# Mutational analysis of a minibinder against a Nocardioidaceae heme-binding protein

A lone methionine, set in a helix among leucine, isoleucine and alanine side chains, marked the site examined on a heme-binding protein from Nocardioidaceae. The site extended from this helical surface onto neighbouring strands, and its partner was a 64-residue minibinder. Every structure and binding outcome described here was computed rather than measured.

Target sequence, possibly one domain of the protein: MGITLPQAMAVIQAGLHRAAERDVPSCFAIVDAGGNLLAFAAHEDAMLACRELAINKAYTSLSLRCPSGALDGAVQPGGPFFGLNTALGARPLVTFAGGRPLGTPVVAAIGVSGGTLEDDDDISAAVVDAYDALQADDGA

Starting binder sequence: GKKFVFKIKQSVQSLRDADDDGNPPLYQVRQDVDVYEVDKDGDEKFKALFYILFLPKSLSDLHN

Here is the predicted structure of the unmutated complex.
Amino acid sequence: MGITLPQAMAVIQAGLHRAAERDVPSCFAIVDAGGNLLAFAAHEDAMLACRELAINKAYTSLSLRCPSGALDGAVQPGGPFFGLNTALGARPLVTFAGGRPLGTPVVAAIGVSGGTLEDDDDISAAVVDAYDALQADDGA
Amino acid sequence: GKKFVFKIKQSVQSLRDADDDGNPPLYQVRQDVDVYEVDKDGDEKFKALFYILFLPKSLSDLHN
Repeated sequence: MGITLPQAMAVIQAGLHRAAERDVPSCFAIVDAGGNLLAFAAHEDAMLACRELAINKAYTSLSLRCPSGALDGAVQPGGPFFGLNTALGARPLVTFAGGRPLGTPVVAAIGVSGGTLEDDDDISAAVVDAYDALQADDGA
Repeated sequence: GKKFVFKIKQSVQSLRDADDDGNPPLYQVRQDVDVYEVDKDGDEKFKALFYILFLPKSLSDLHN
């Protein structure tokens, strides 16, 4: 089973809470196991580009089953995956922080964009922590 | 840490009814979220407004 609607609502609220604590106007996206957009949230003052970045970070983390920042070094010139970020054409992979998979095994992914990469990474980790806490309580 | 209150207005819209070709319904659950920071005296200060869209395949989970 993938992420449920109540689970998506709970983990988005955790992300909003952390973004408010850091005072970072952020955008959020959750994609399901099929890569379909399940949830989207936007602070009214978030930069317009952060909407698509959040979605693409979530897609990247789902598709590669790792944090979106995990391959940052590898995609640099001279790295073994130079060019990976543009290899898919119409749906570029985002290889910097803010995206994280949800679940073990991966069943969904979160993307966060709005602040520095450190902000986005921290806020996305809060969403992951909330999801993991729900799974521990369910004993699933 | 800081204490926050979330005030949420939720609405549900059917974006597509099930049709004769066997396509399932599609829903949108929209939340408008006002976030307030709460000080030590319990006073609320407006902090942020978020718009949230959930695109579930079923509404049955809303009642569980």

In the starting model, the binder's third strand formed backbone hydrogen bonds with target Leu38, Phe40, Ala42 and Glu44, while its first strand lay against the helical surface. Each round mutated the best design so far, termed the parent, and was judged against it.

## 1. Positions 50 and 61

Binder phenylalanine 50 was changed to asparagine and aspartate 61 to tyrosine, and predicted affinity decreased sharply. Phe50 had rested against target Leu16, Phe28, Ala42 and His43, and Asp61 against target Pro6. The variant could not be placed reliably. Removing an aromatic ring from a largely nonpolar patch was a plausible cause, although the two mutations were not separated.

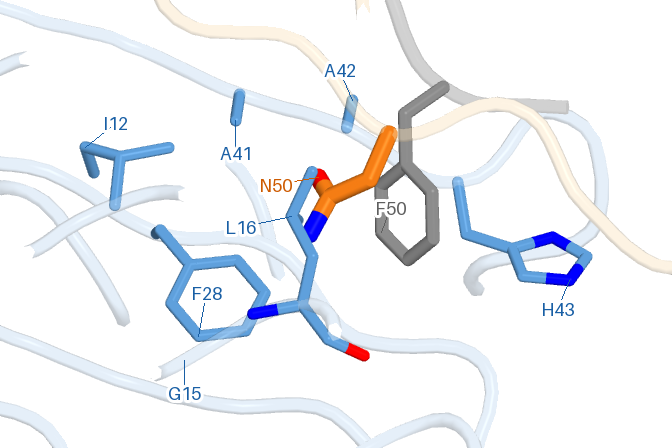
Phenylalanine 50 to asparagine, overlaid on the parent's pose near target Leu16, Phe28, Ala42 and His43, with the old side chain gray, the new orange and target residues blue. In every panel, a dashed line is a polar contact in that particular model; some don't hold up in repeat predictions, and the text doesn't count them.

## 2. Position 49

Mutating binder leucine 49 to lysine increased predicted affinity, and the variant became the parent. Both residues lay against target Glu44 and shared a backbone hydrogen bond with it. A positive side chain may have suited this acidic neighbour better, though no salt bridge appeared. Elsewhere, binder Asp61 lost contact with target Pro6.

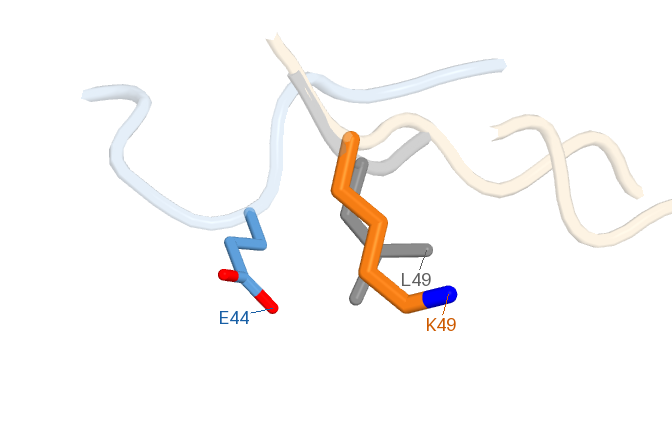
Leucine 49 to lysine, beside target Glu44.

## 3. Positions 57 and 62

Changing binder lysine 57 to methionine and leucine 62 to alanine left predicted affinity about the same. Met57 reached target Leu5, whereas the lysine had lacked a stable partner, but Ala62 gave up the leucine's contact with that same residue. Binder Leu55 also parted from target Leu37. Gains and losses may have cancelled, and the parent was retained.

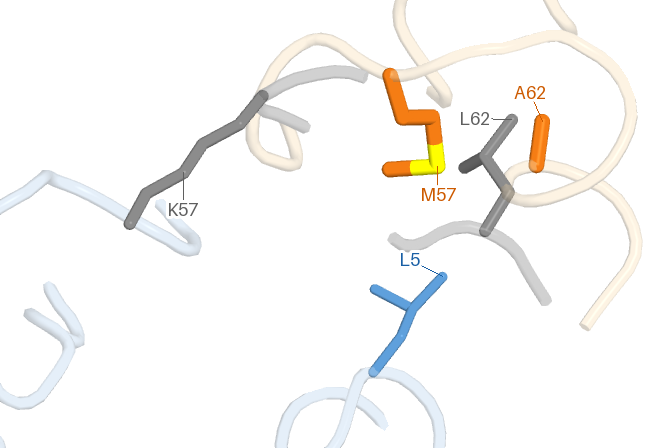
Lysine 57 to methionine and leucine 62 to alanine near target Leu5, with the parent overlaid on the variant's pose.

## 4. Positions 6 and 57

With phenylalanine 6 mutated to tyrosine and lysine 57 to proline, the binder was predicted to bind about as tightly as before. Phe6 had contacted target Leu16 and His17; Tyr6 lay against Gln13 and His17 and hydrogen-bonded to the latter, perhaps trading nonpolar burial for a polar interaction of similar value. Pro57 only grazed target Asp32 and Leu38. Neither mutation was kept.

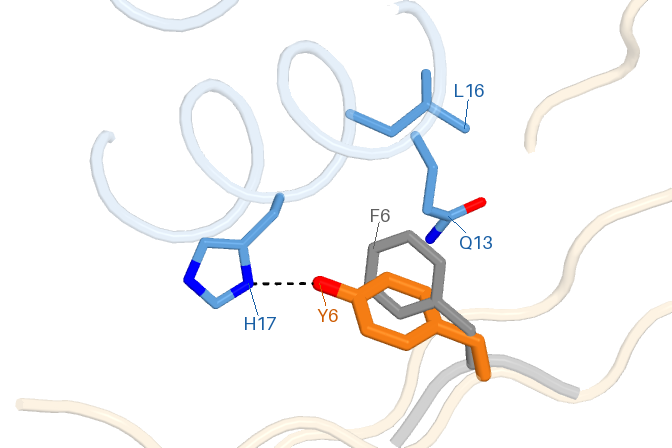
Phenylalanine 6 to tyrosine, beside target Gln13, Leu16 and His17.

## 5. Positions 47 and 57

Binder lysine 47 was changed to isoleucine and lysine 57 to arginine, with no appreciable effect on predicted affinity. Ile47 lost the lysine's marginal contacts with target Ala20 and Asp23, while Arg57 hydrogen-bonded to the backbone of target Leu38. Such a bond may gain little when it replaces one to water. The parent stood.

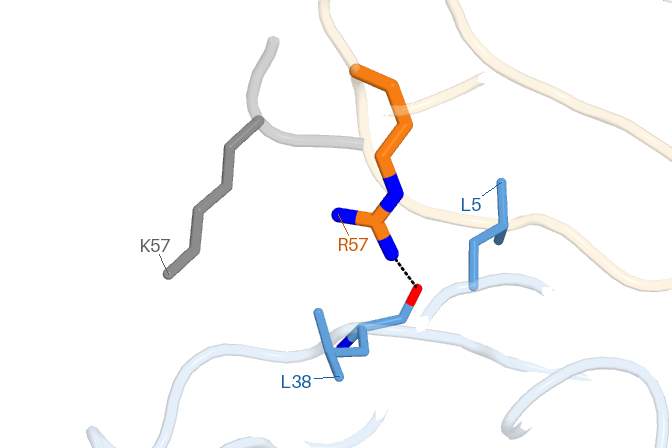
Lysine 57 to arginine near target Leu5 and Leu38, with the parent overlaid on the variant's pose.

## 6. Position 64

Mutation of binder asparagine 64 to glutamine made little difference to predicted affinity and was not adopted. Neither amide, at the very end of the chain, engaged the target consistently.

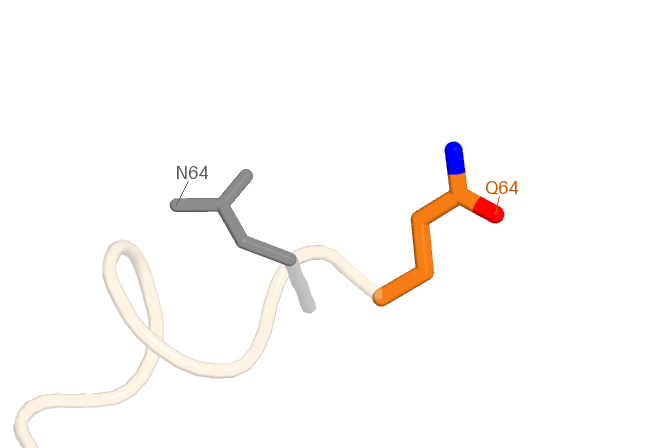
Asparagine 64 to glutamine, with the parent overlaid on the variant's pose and no target residue near enough to draw.

## 7. Position 57

When binder lysine 57 was changed to tyrosine, predicted affinity held roughly level, so the parent remained. Neither side chain made a lasting target contact. Together with rounds 3 to 5, this suggested that the loop position tolerated varied chemistry while contributing little.

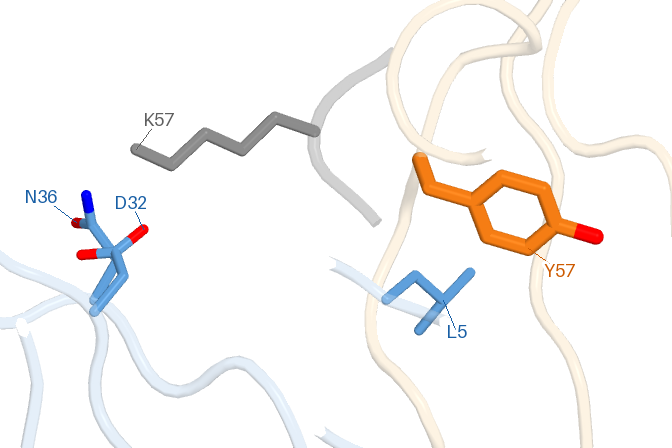
Lysine 57 to tyrosine, with target Leu5, Asp32 and Asn36.

## 8. Positions 47 and 52

Changing lysine 47 to asparagine and isoleucine 52 to valine gave a binder predicted to bind more tightly, and both mutations were carried forward. On the third strand, Asn47 still brushed target Ala20 but no longer Asp23. Ile52 had contacted target Ile12, Leu16 and Ala41, whereas Val52 kept only Ala41. These reduced contacts did not explain the gain. The smaller valine might have let the strand settle more comfortably, but neither mutation was tested alone.

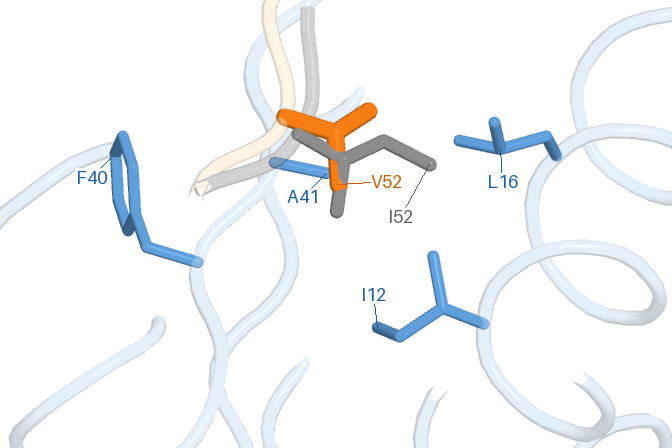
Isoleucine 52 to valine, among target Ile12, Leu16, Phe40 and Ala41.

## 9. Positions 35 and 51

Binder valine 35 was mutated to isoleucine and tyrosine 51 to leucine; predicted affinity increased, establishing a new parent. On the second strand, Ile35 sat against target Ala20, which the shorter valine had scarcely reached. Leu51 kept the backbone hydrogen bond to target Ala42 but lost the tyrosine's contact with Glu44, and binder Phe50 regained contact with target Phe28. Closer nonpolar packing may have been responsible, although the credit could not be divided.

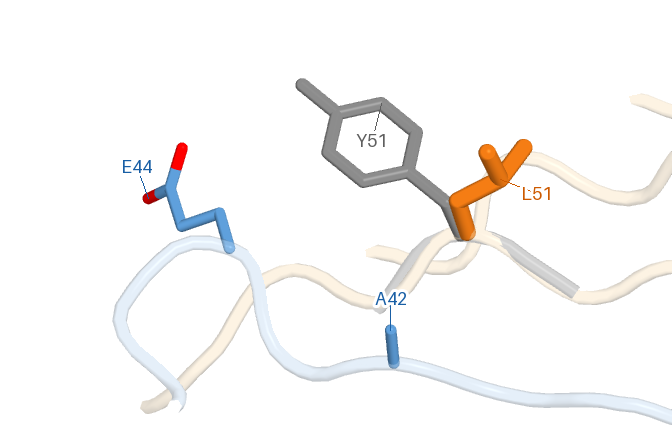
Tyrosine 51 to leucine, beside target Ala42 and Glu44.

## 10. Position 54

Mutating binder phenylalanine 54 to tryptophan caused a large decrease in predicted affinity. Phe54 had projected from the third strand into a pocket formed by target Leu5, Ala8, Met9, Ile12 and Ala39. The variant yielded no dependable binding mode and was discarded. The larger indole probably exceeded the available space.

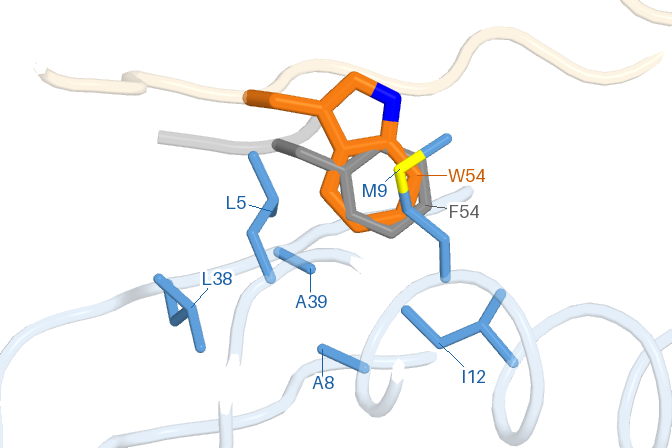
Phenylalanine 54 to tryptophan, among target Leu5, Ala8, Met9, Ile12 and Ala39.

## 11. Position 31

With glutamine 31 changed to tyrosine, the binder was predicted to bind far more weakly, and the parent was kept. Gln31, on the second strand, had only skimmed target Met9, and the variant's placement was uncertain. So slight a contact explained little, though a rigid ring may have crowded the target helix.

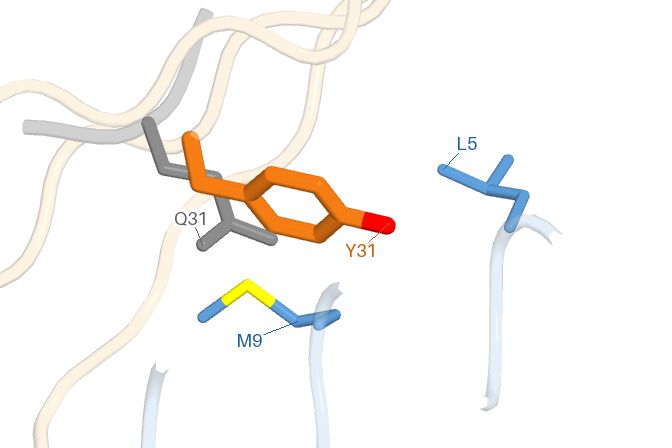
Glutamine 31 to tyrosine, near target Leu5 and Met9.

## 12. Position 4

The mutation of binder phenylalanine 4 to glutamine greatly decreased predicted affinity and was rejected. From the first strand, Phe4 had covered target His17, Ala20 and Glu21; with glutamine, no convincing complex emerged. A flexible amide presumably could not replace the ring's broad contact with the helix.

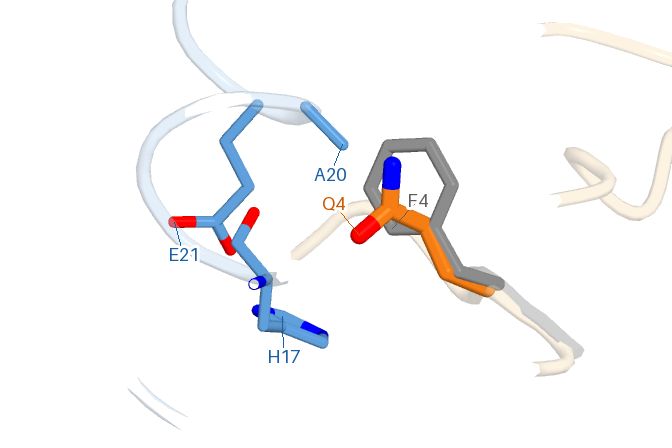
Phenylalanine 4 to glutamine, overlaid on the parent's pose near target His17, Ala20 and Glu21.

## 13. Position 50

Binder phenylalanine 50 was changed to serine, and predicted affinity decreased. Ser50 lost target Phe28 and retained only faint contact with Leu16, Ala42 and His43. Binder Ala48 and Val52 gained contacts with target His43 and Ile12, respectively, and Lys49 gained a backbone hydrogen bond to target Glu44. However, binder Phe4 lost target His17, and binder Val33 lost target Leu16. This rearrangement apparently failed to compensate for the missing ring, so Phe50 stayed.

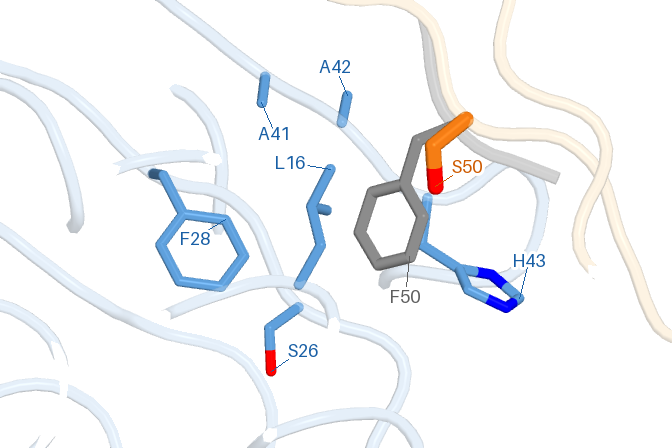
Phenylalanine 50 to serine, near target Leu16, Phe28, Ala42 and His43.

## 14. Position 48

Changing binder alanine 48 to leucine produced a steep decrease in predicted affinity. Ala48, on the third strand, had made glancing contact with target His43, and the variant could not be positioned with confidence. There may have been too little room for leucine, and alanine was retained.

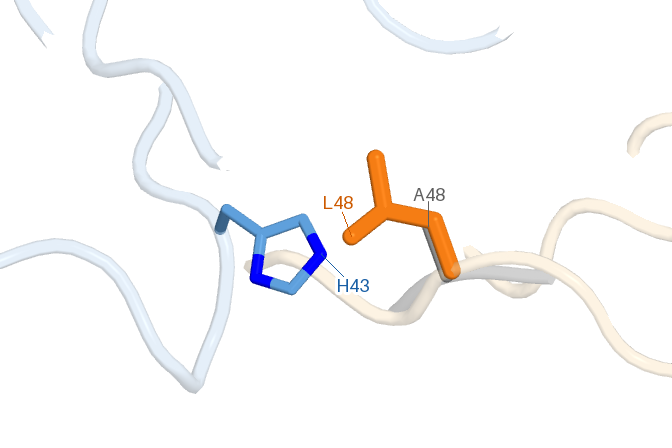
Alanine 48 to leucine, overlaid on the parent's pose beside target His43.

## 15. Position 56

After proline 56 was mutated to phenylalanine, the binder was predicted to bind more tightly and became the parent. Both residues contacted target Leu5 from the end of the third strand, so no new partner accounted for the gain. Phenylalanine may have covered the leucine more fully or suited the strand's geometry better.

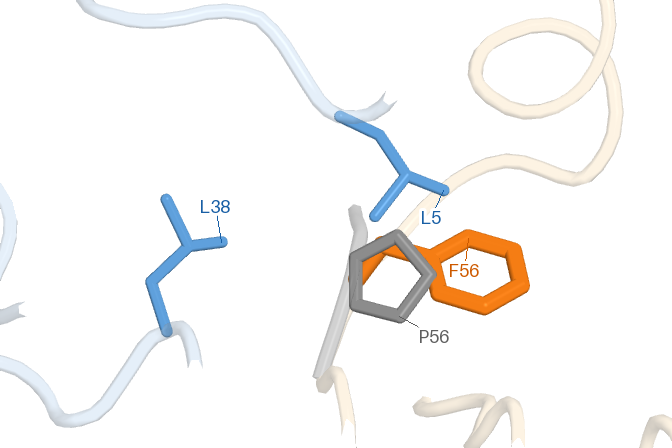
Proline 56 to phenylalanine, near target Leu5 and Leu38.

## 16. Position 53

Mutating binder leucine 53 to methionine left predicted affinity essentially unchanged. The backbone hydrogen bond to target Phe40 persisted, and Met53 added contact with target Leu37. The cost of ordering a flexible side chain may have offset that addition. Leucine was kept.

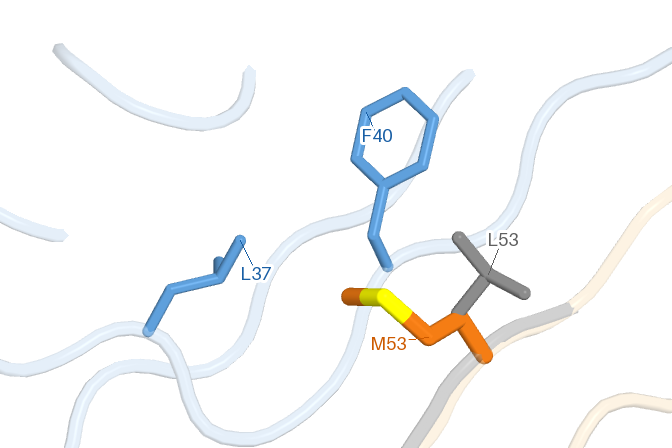
Leucine 53 to methionine, beside target Leu37 and Phe40.

## 17. Positions 48 and 51

Binder alanine 48 was changed to leucine and leucine 51 to valine, and the variant was predicted to bind much more weakly. Leu48 pressed against target Ala20 and His43, and Val51 preserved the backbone hydrogen bond to target Ala42, but the binder shifted position. Since Leu48 alone had been damaging in round 14, its bulk was the likelier cause. Neither mutation was adopted.

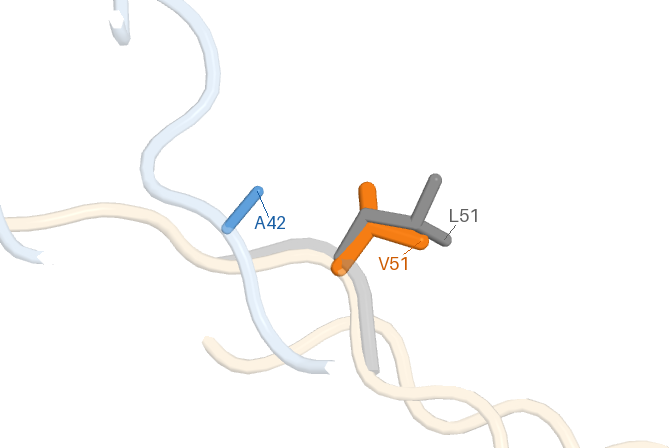
Leucine 51 to valine, beside target Ala42.

## The resulting design and the target's preferences

The best design was that of round 15, predicted to bind far more tightly than the start. It carried valine 35 to isoleucine, lysine 47 to asparagine, leucine 49 to lysine, tyrosine 51 to leucine, isoleucine 52 to valine and proline 56 to phenylalanine, and its interface was modelled with confidence.

Final binder sequence: GKKFVFKIKQSVQSLRDADDDGNPPLYQVRQDVDIYEVDKDGDEKFNAKFLVLFLFKSLSDLHN

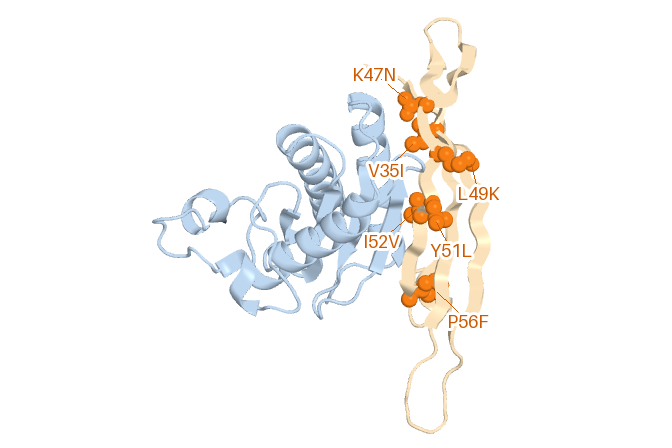
The final complex, with the target pale blue, the binder pale orange and side chains differing from the start as orange spheres.

The predictions favored a binder strand paired through the backbones of residues 49, 51, 53 and 55 with target Glu44, Ala42, Phe40 and Leu38. Phenylalanines appeared to anchor the binder: Phe4 over target His17, Ala20 and Glu21, Phe50 against target Leu16 and Phe28, and Phe54 in the pocket beside target Met9. Around them, the models preferred lysine at 49 near target Glu44 and phenylalanine at 56 on target Leu5. Binder Asn47 with Val52, and Ile35 with Leu51, were supported only as pairs.

The mutations tried at binder positions 6, 53, 57, 62 and 64 brought no net predicted benefit, even where they added contacts. The predictions argued against polar replacements for the rings at 4 and 50, and against extra bulk where space seemed limited: tyrosine at 31, leucine at 48 and tryptophan at 54.